# Design review: a minibinder against a Streptomyces DUF6907 domain-containing protein

Target sequence, possibly a single domain of the protein: MQHSVISQHVAALLGAIPKQPTGNPYGLMATPAPAAPKPPEKPRSWSFIDRVTGETVQYTCMDGCTLDHSHEIGRRVFREDVWCWFWDDSLKLPVIENGEPEEFRVLSTVIKVEPWSNKVAERLPYAVIELLDDHFIEGLDPDGLETVINSLAERVEGMRATHRRLVEVREEYRQRTARPVREGGDV

Starting binder sequence: NEEIYEMLKALLARLIAMLRMLREEVFEMRHAGYASKRHYEEVQRMIRMTRKMIKEVKKMIREYERSQ

A model of the two together, with the target as the first chain:
């Protein structure tokens, strides 16, 4: 009797389960932020200490950035970890992934910038669209974003045609079940 | 056999729960404000890995059920 191939795969999968970080790195911000009064102004320009070189680096946030940089201001950080973003993830739709409908955020957008990215294109603000949880269209400059938006708008018009067809088919079926069976024909 | 099947089902349930927890963490990072690039990317990587494992475990469960 061998230990089955299935048992070996299960053991490998169990060993591969990522360790969940303990605790919430946000600390007191684990709950959704309430609809609060206007928050105190945070500095748009600030500095940090580059962890590799020891140099003080001056940084100016991307306009509209919503990241809380308080854990970076005046702190020793890797410069490659410093970034800015602005999310719009307000659309939720019910999606069945694992047998039950769950509300997913879909077609979410972010504008982000990574000033010290290894990829030069990411050092300017760019857009990403999250189609569905962790599935992305990345690296969108303004023209690229516009192209995707136009494609989605065209697709929405296609869905309106599907809706019209569904209404027609549903009415056809309703009439099938309502139509009496008759012997002989009508003239 | 039956014991392996129940282990696979339990593993699947754990993986699904892990995926939901990781999604909640991503949501909190996006809305509660602090998200170092390294930490955010690590959580996204964990989501992708967890999905891959769910897919593999579902395949194993289907194969076991077919063999019954």
């Amino acid at each position: 009797m061998q230990h089955s191939v299935i048992s070996q795969h299960v053991a490998a999968l169990l060993g591969a389960i990522p360790k969940q970080p303990t605790g919430n790195p946000y600390g007191l911000m684990a709950t959704p932020a309430p609809a609060a009064p206007k928050p105190p102004e945070k500095p748009r320009s600030w500095s940090f200490i580059d962890r590799v070189t020891g140099e003080t680096v001056q940084y100016t946030c991307m306009d509209g950035c919503t990241l809380d940089h308080s854990h970076e201001i005046g702190r020793r950080v890797f410069r490659e970890d410093v970034w800015c973003w602005f999310w719009d993830d307000s659309l939720k739709l019910p999606v069945i992934e694992n047998g039950e409908p769950e509300e997913f955020r879909v077609l979410s957008t972010v504008i982000k910038v990574e000033p010290w990215s290894n990829k030069v294109a990411e050092r300017l603000p760019y857009a990403v669209i999250e189609l569905l949880d962790d599935h992305f269209i990345e690296g969108l400059d303004p023209d690229g974003l516009e192209t995707v938006i136009n494609s989605l708008a065209e697709r929405v018009e296609g869905m309106r045609a599907t809706h019209r067809r569904l209404v027609e088919v549903r009415e056809e079926y309703r009439q099938r079940t309502a139509r009496p069976v008759r012997e002989g024909g009508d003239v | 056999n039956e014991e392996i099947y129940e282990m696979l089902k339990a593993l699947l349930a754990r993986l699904i729960a892990m995926l939901r927890m990781l999604r909640e963490e991503v949501f909190e990072m996006r809305h509660a404000g602090y998200a170092s690039k390294r930490h955010y990317e690590e959580v996204q990587r964990m989501i992708r890995m967890t999905r891959k494992m769910i897919k593999e475990v579902k395949k194993m469960i289907r194969e076991y059920e077919r063999s019954q």

The 68-residue binder consists of two helices joined by a loop. Its site on the target includes a nonpolar stretch from Val10 to Pro18, an aromatic patch of Trp83, Trp85 and Trp87 near Arg105, and many acidic residues, among them Asp81, Asp89, Glu114, Glu130, Asp133 and Asp134. All structures and binding outcomes here are computed, and none comes from an experiment.

Each variant is made from, and compared with, the incumbent, meaning the best design so far.

## 1. I4H

With I4H in the first helix, predicted binding is unchanged. Binder Ile4 only grazes target Ile6 and Ser7, whereas histidine rests against both and hydrogen bonds to Ser7. The closer contact brings no clear benefit, and the starting design stays the incumbent.

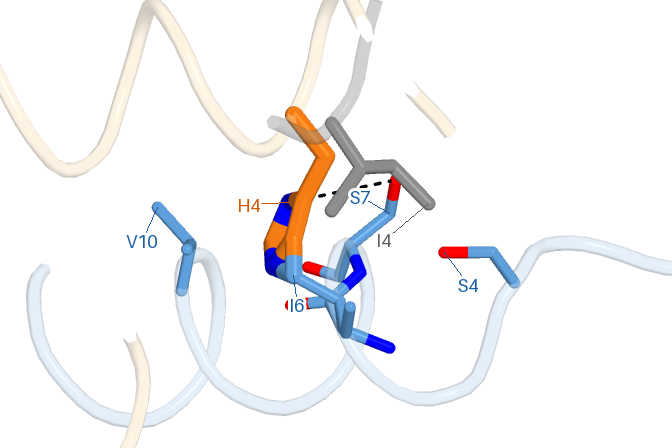
I4H near target Ile6 and Ser7, with the old side chain in gray, the new one in orange and target residues in blue. Here and below, any dashes link polar atoms that lie close in one sampled model; a bond that most other predictions lack is treated as absent in the text.

## 2. M29A, R30Q and M46Q

The variant carrying M29A, R30Q and M46Q is expected to be a weaker binder. Binder Arg30 lies on target Trp85 and Trp87 and forms a salt bridge with Glu130. Glutamine keeps Trp87 and hydrogen bonds to target Arg105, but cannot make the bridge. Binder Gln46 also gives up methionine's packing against target Pro18, Gln20 and Pro21, while position 29 remains marginal. Either loss could be responsible.

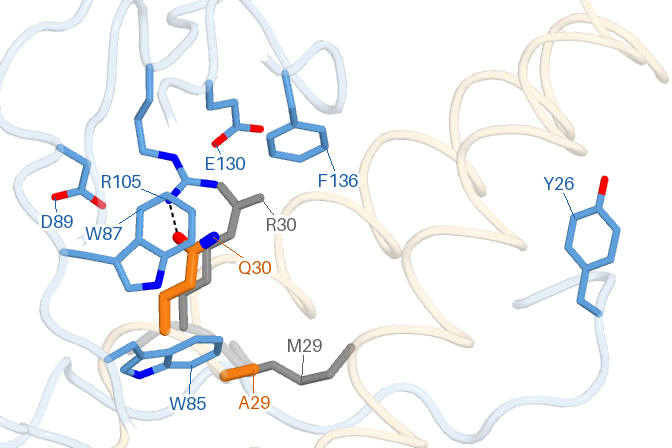
R30Q and M29A with target Trp85, Trp87, Arg105 and Glu130.

## 3. M21A and F27Y

Together, M21A and F27Y in the first helix are predicted to improve binding. Binder Tyr27 keeps phenylalanine's contact with target Arg105 and adds a hydrogen bond to its backbone, while Ala21 loses methionine's contact with target Gln20. The added hydroxyl is a plausible source of the gain, though its effect is not isolated. Both replacements are carried forward.

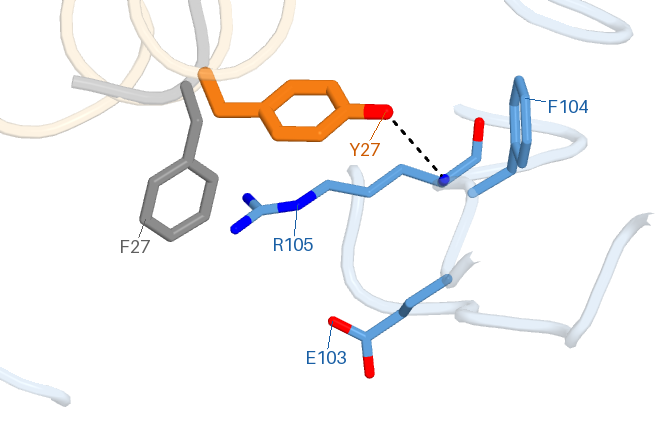
F27Y beside target Glu103, Phe104 and Arg105.

## 4. R30Q and R51K

The pairing of R30Q and R51K is disfavored by the calculation. In the incumbent, Arg30 forms salt bridges with target Asp89 and Glu130, which glutamine trades for packing on Trp85 and a hydrogen bond to Arg105. In the second helix, binder Lys51 retains target Asp133 and Asp134 but no longer reaches Glu97. Poorer charge pairing probably explains the result.

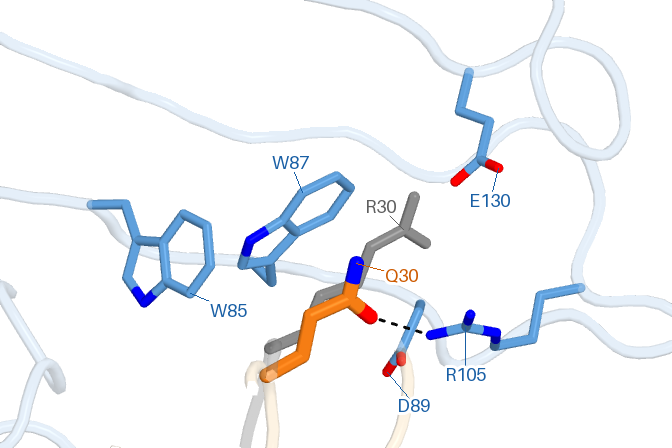
R30Q among target Trp85, Trp87, Asp89, Arg105 and Glu130.

## 5. M18F, R30Y and M60T

Predicted binding is reduced with M18F, R30Y and M60T. Binder Phe18 gains packing along target Pro18 to Pro21, and Thr60 keeps the contact with target His9. Binder Tyr30 lies against target Trp85, Trp87 and Arg105 and hydrogen bonds to Glu130, but arginine's salt bridges disappear, as do hydrogen bonds from binder Tyr27 and His31. Extra aromatic packing apparently does not make up for these polar interactions.

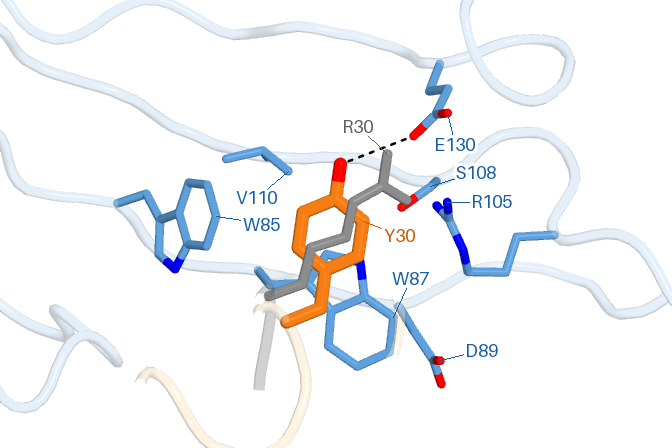
R30Y with target Trp85, Trp87, Asp89, Arg105 and Glu130.

## 6. K37S, H39V and S67I

Combining K37S, H39V and S67I in the second helix is predicted to impair binding. Binder Lys37 lies along target Asp81 and Trp83 and pairs with Glu114, whereas the short, neutral serine makes only glancing contacts. Binder Val39 loses histidine's contact with target Pro25, and position 67 stays off the interface. Losing the lysine is a likely cause, although H39V may contribute.

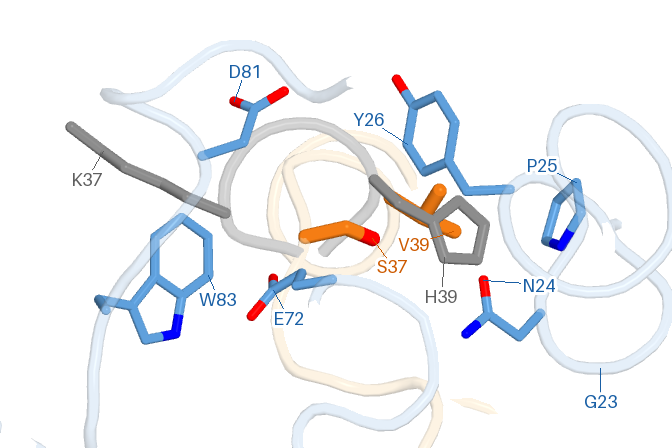
K37S and H39V near target Pro25, Glu72, Asp81 and Trp83.

## 7. R14V, A35M and R51H

The calculation neither favors nor disfavors R14V, A35M and R51H together, so the incumbent stands. Binder His51 has just a hydrogen bond to target Asp133 where arginine bridges Glu97, Asp133 and Asp134. In the binder's loop, Met35 exchanges a backbone hydrogen bond to target Trp83 for packing, and Val14 in the first helix loses only faint contacts. The bridges of binder Arg51 may be dispensable, or the new packing may offset their loss.

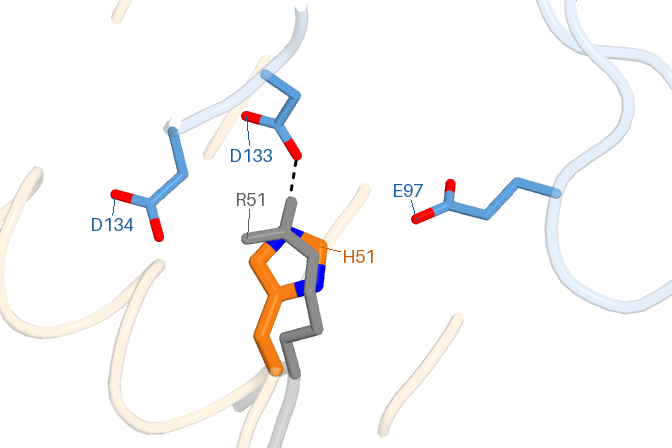
R51H facing target Glu97, Asp133 and Asp134.

## 8. E25D and R30M

A weaker binder is expected from E25D with R30M. Binder Met30 rests on target Trp87, Asp89 and Arg105 but forms no salt bridge, and nearby binder Tyr27 loses its hold on Arg105. The shorter binder Asp25 also loses contact with target Gly23. A long nonpolar chain seems a poor substitute for arginine, though E25D could share the cost.

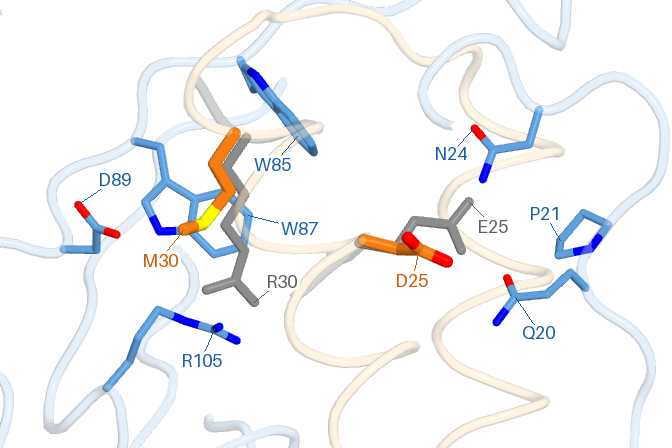
R30M and E25D with target Gln20, Asn24, Trp87, Asp89 and Arg105.

## 9. N1I and R48H

N1I and R48H leave predicted binding essentially unchanged and are not kept. At the binder's N-terminus, Ile1 still touches target His3, without asparagine's hydrogen bond. Binder His48 loses arginine's salt bridge to target Asp134 and scarcely reaches that residue. Neither polar interaction appears essential.

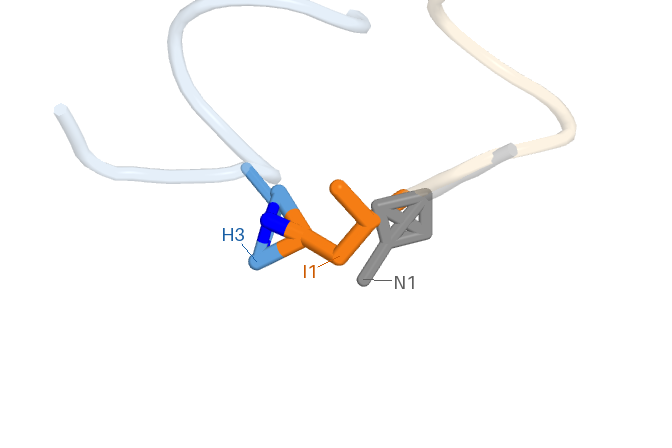
N1I next to target His3.

## 10. L8V

The L8V variant is expected to bind about as well as the incumbent, which stays in place. Leucine and valine at this first-helix position both sit against target Val10, so the smaller nonpolar side chain seems sufficient.

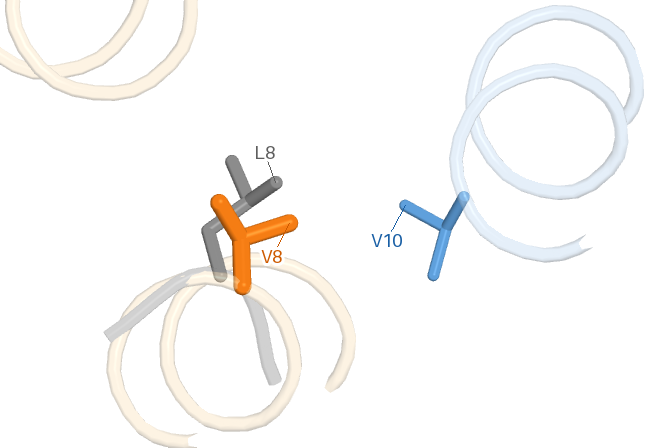
L8V next to target Val10.

## 11. I47K

I47K in the second helix is favored by the calculation. Binder Ile47 places a hydrocarbon side chain against the charged target Asp134. Lysine instead lies along target Asp133 and forms salt bridges with it and Asp134. Binder Arg23 loses its own bridge to Asp133, yet the net effect is favorable, probably because a positive charge suits this acidic loop. The gain belongs to this replacement alone, and it joins the incumbent.

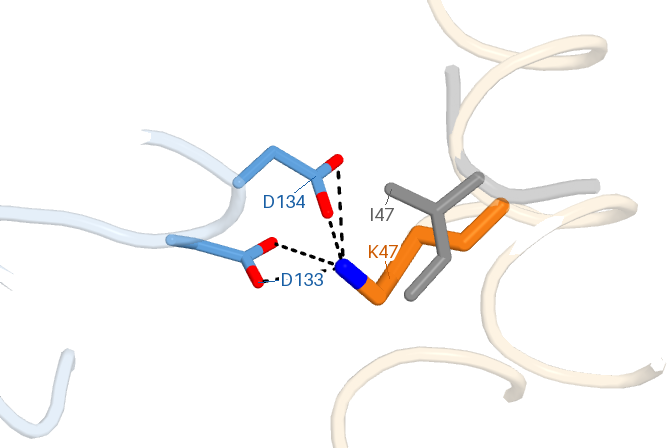
I47K facing target Asp133 and Asp134.

## 12. A32N and K37E

A32N with K37E is predicted to impair binding. Binder position 32, in the loop, makes no lasting contact in either form. Binder Glu37 still touches target Trp83 but loses lysine's contacts with Glu80 and Asp81, and puts a negative charge beside the former salt-bridge partner, Glu114. Repulsion is a likely contributor, on top of the lost attraction also seen with serine.

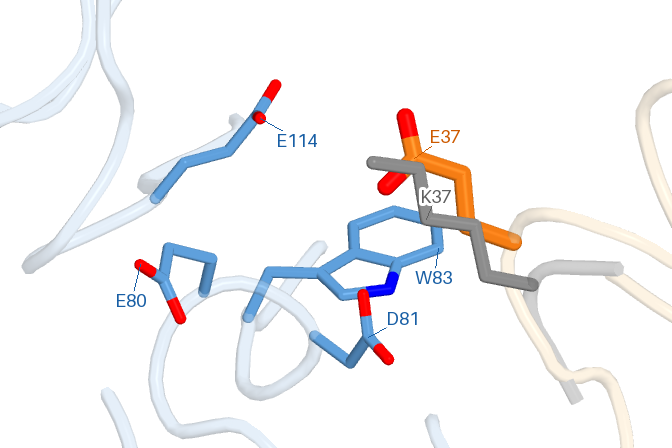
K37E among target Glu80, Asp81, Trp83 and Glu114.

## 13. L8Y and M18S

Predicted binding stays level with L8Y and M18S, and neither is adopted. Binder Tyr8 keeps target Val10 and extends to Ile6, while binder Ser18 gives up methionine's packing against target Ile17 and Pro18. These first-helix changes may cancel, or each may matter little.

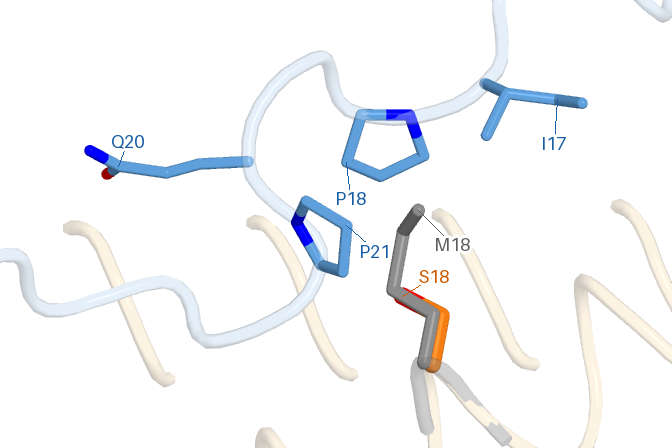
M18S near target Ile17, Pro18, Gln20 and Pro21.

## 14. G33R, R48K and V57I

With G33R, R48K and V57I, the design is expected to be a stronger binder, and it becomes the incumbent. In the binder's loop, Arg33 preserves glycine's backbone hydrogen bond with target Asp68 and adds packing against it, though no salt bridge. Binder Lys48 loosens the contact with target Asp134, and Ile57 only brushes target Val10. The loop packing may help, as may a new contact between binder Met60 and target Ile6, but no single replacement can be credited.

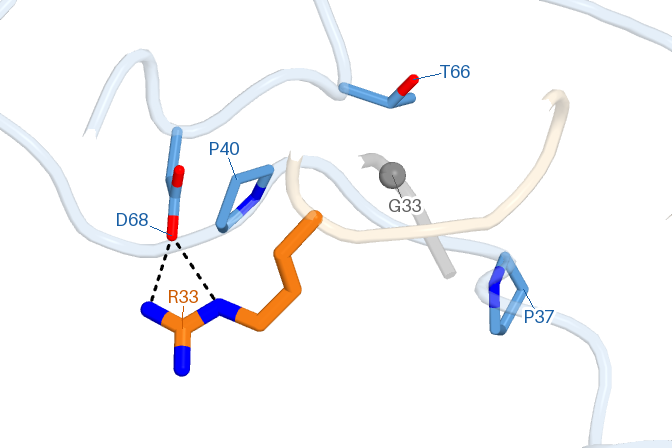
G33R with target Pro37, Pro40, Thr66 and Asp68.

## 15. R30E, A35T and M49A

The calculation disfavors the combination of R30E, A35T and M49A. Binder Glu30 gains a salt bridge to target Arg105, but loses those to Asp89 and Glu130 and sits close to the latter's negative charge. Binder Thr35 loses alanine's contacts with target Trp83 and Trp85, while position 49 has little contact to lose. The charge reversal and the lost loop contacts could both be costly.

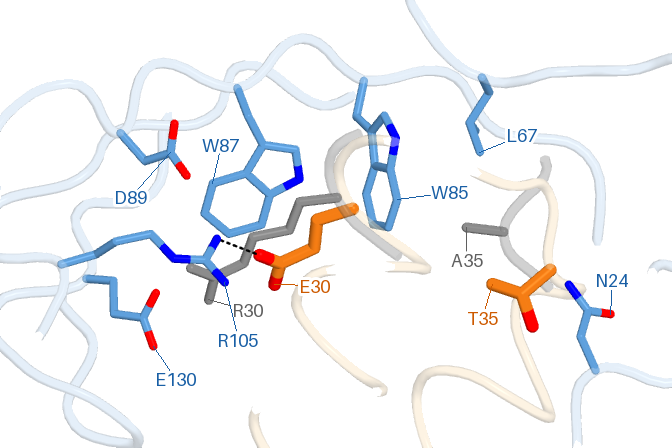
R30E and A35T with target Trp85, Trp87, Asp89, Arg105 and Glu130.

## 16. Y34R and K47M

Y34R and K47M together reduce predicted binding. In the binder's loop, Arg34 swaps tyrosine's packing on target His71 for hydrogen bonds with Ser70 and His71, and binder Ala35 loses its backbone bond to target Trp83. Binder Met47 cannot form lysine's salt bridges to target Asp133 and Asp134. That loss fits the earlier gain from I47K, although the loop change may also count.

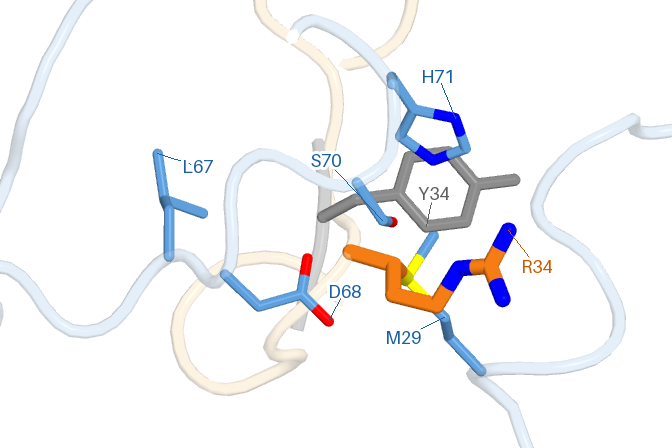
Y34R near target Asp68, Ser70 and His71.

## The resulting design and what the target favors

The best design overall is variant 14: NEEIYEMLKALLARLIAMLRALREEVYEMRHARYASKRHYEEVQRMKKMTRKMIKEIKKMIREYERSQ

It carries M21A, F27Y, G33R, I47K, R48K and V57I. Its predicted binding is greatly improved over the starting design, and its interface is modelled with confidence.

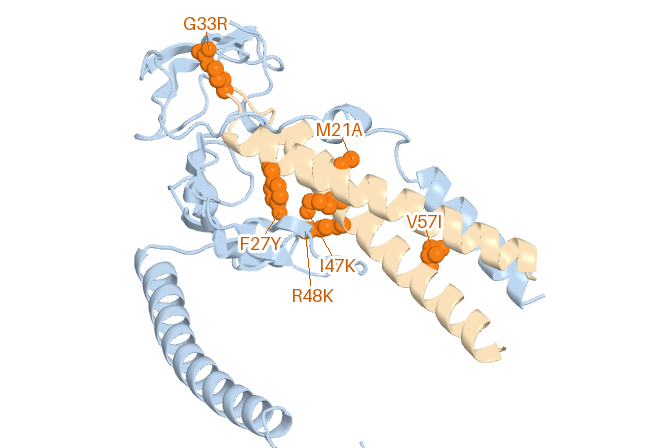
The whole final complex, with the target in pale blue, the binder in pale orange and side chains that differ from the start as orange spheres.

The predictions favor long, positively charged side chains at particular acidic patches. The clearest case is binder Lys47 against target Asp133 and Asp134. They also favor keeping binder Arg30, which lies on target Trp87 while pairing with Asp89 and Glu130, and binder Lys37, which lies on target Trp83 while pairing with Glu114. Each offers a hydrocarbon stem for packing and a charged tip for an acid. Every variant replacing either is disfavored, although all of those variants contain other replacements too.

The favored design also has a tyrosine at position 27 that hydrogen bonds to the backbone of target Arg105, and an arginine at 33 resting on target Asp68. Both are supported only as parts of combinations. Binder positions 1, 4, 8 and 48 appear more tolerant, and added packing along the target's N-terminal stretch shows no clear predicted benefit by itself. Not every salt bridge is decisive either, since those of binder Arg48 and Arg51 are lost in variants with unchanged predicted binding. What the predictions chiefly advise against is a neutral or acidic residue at binder position 30 or 37, and a nonpolar one at 47.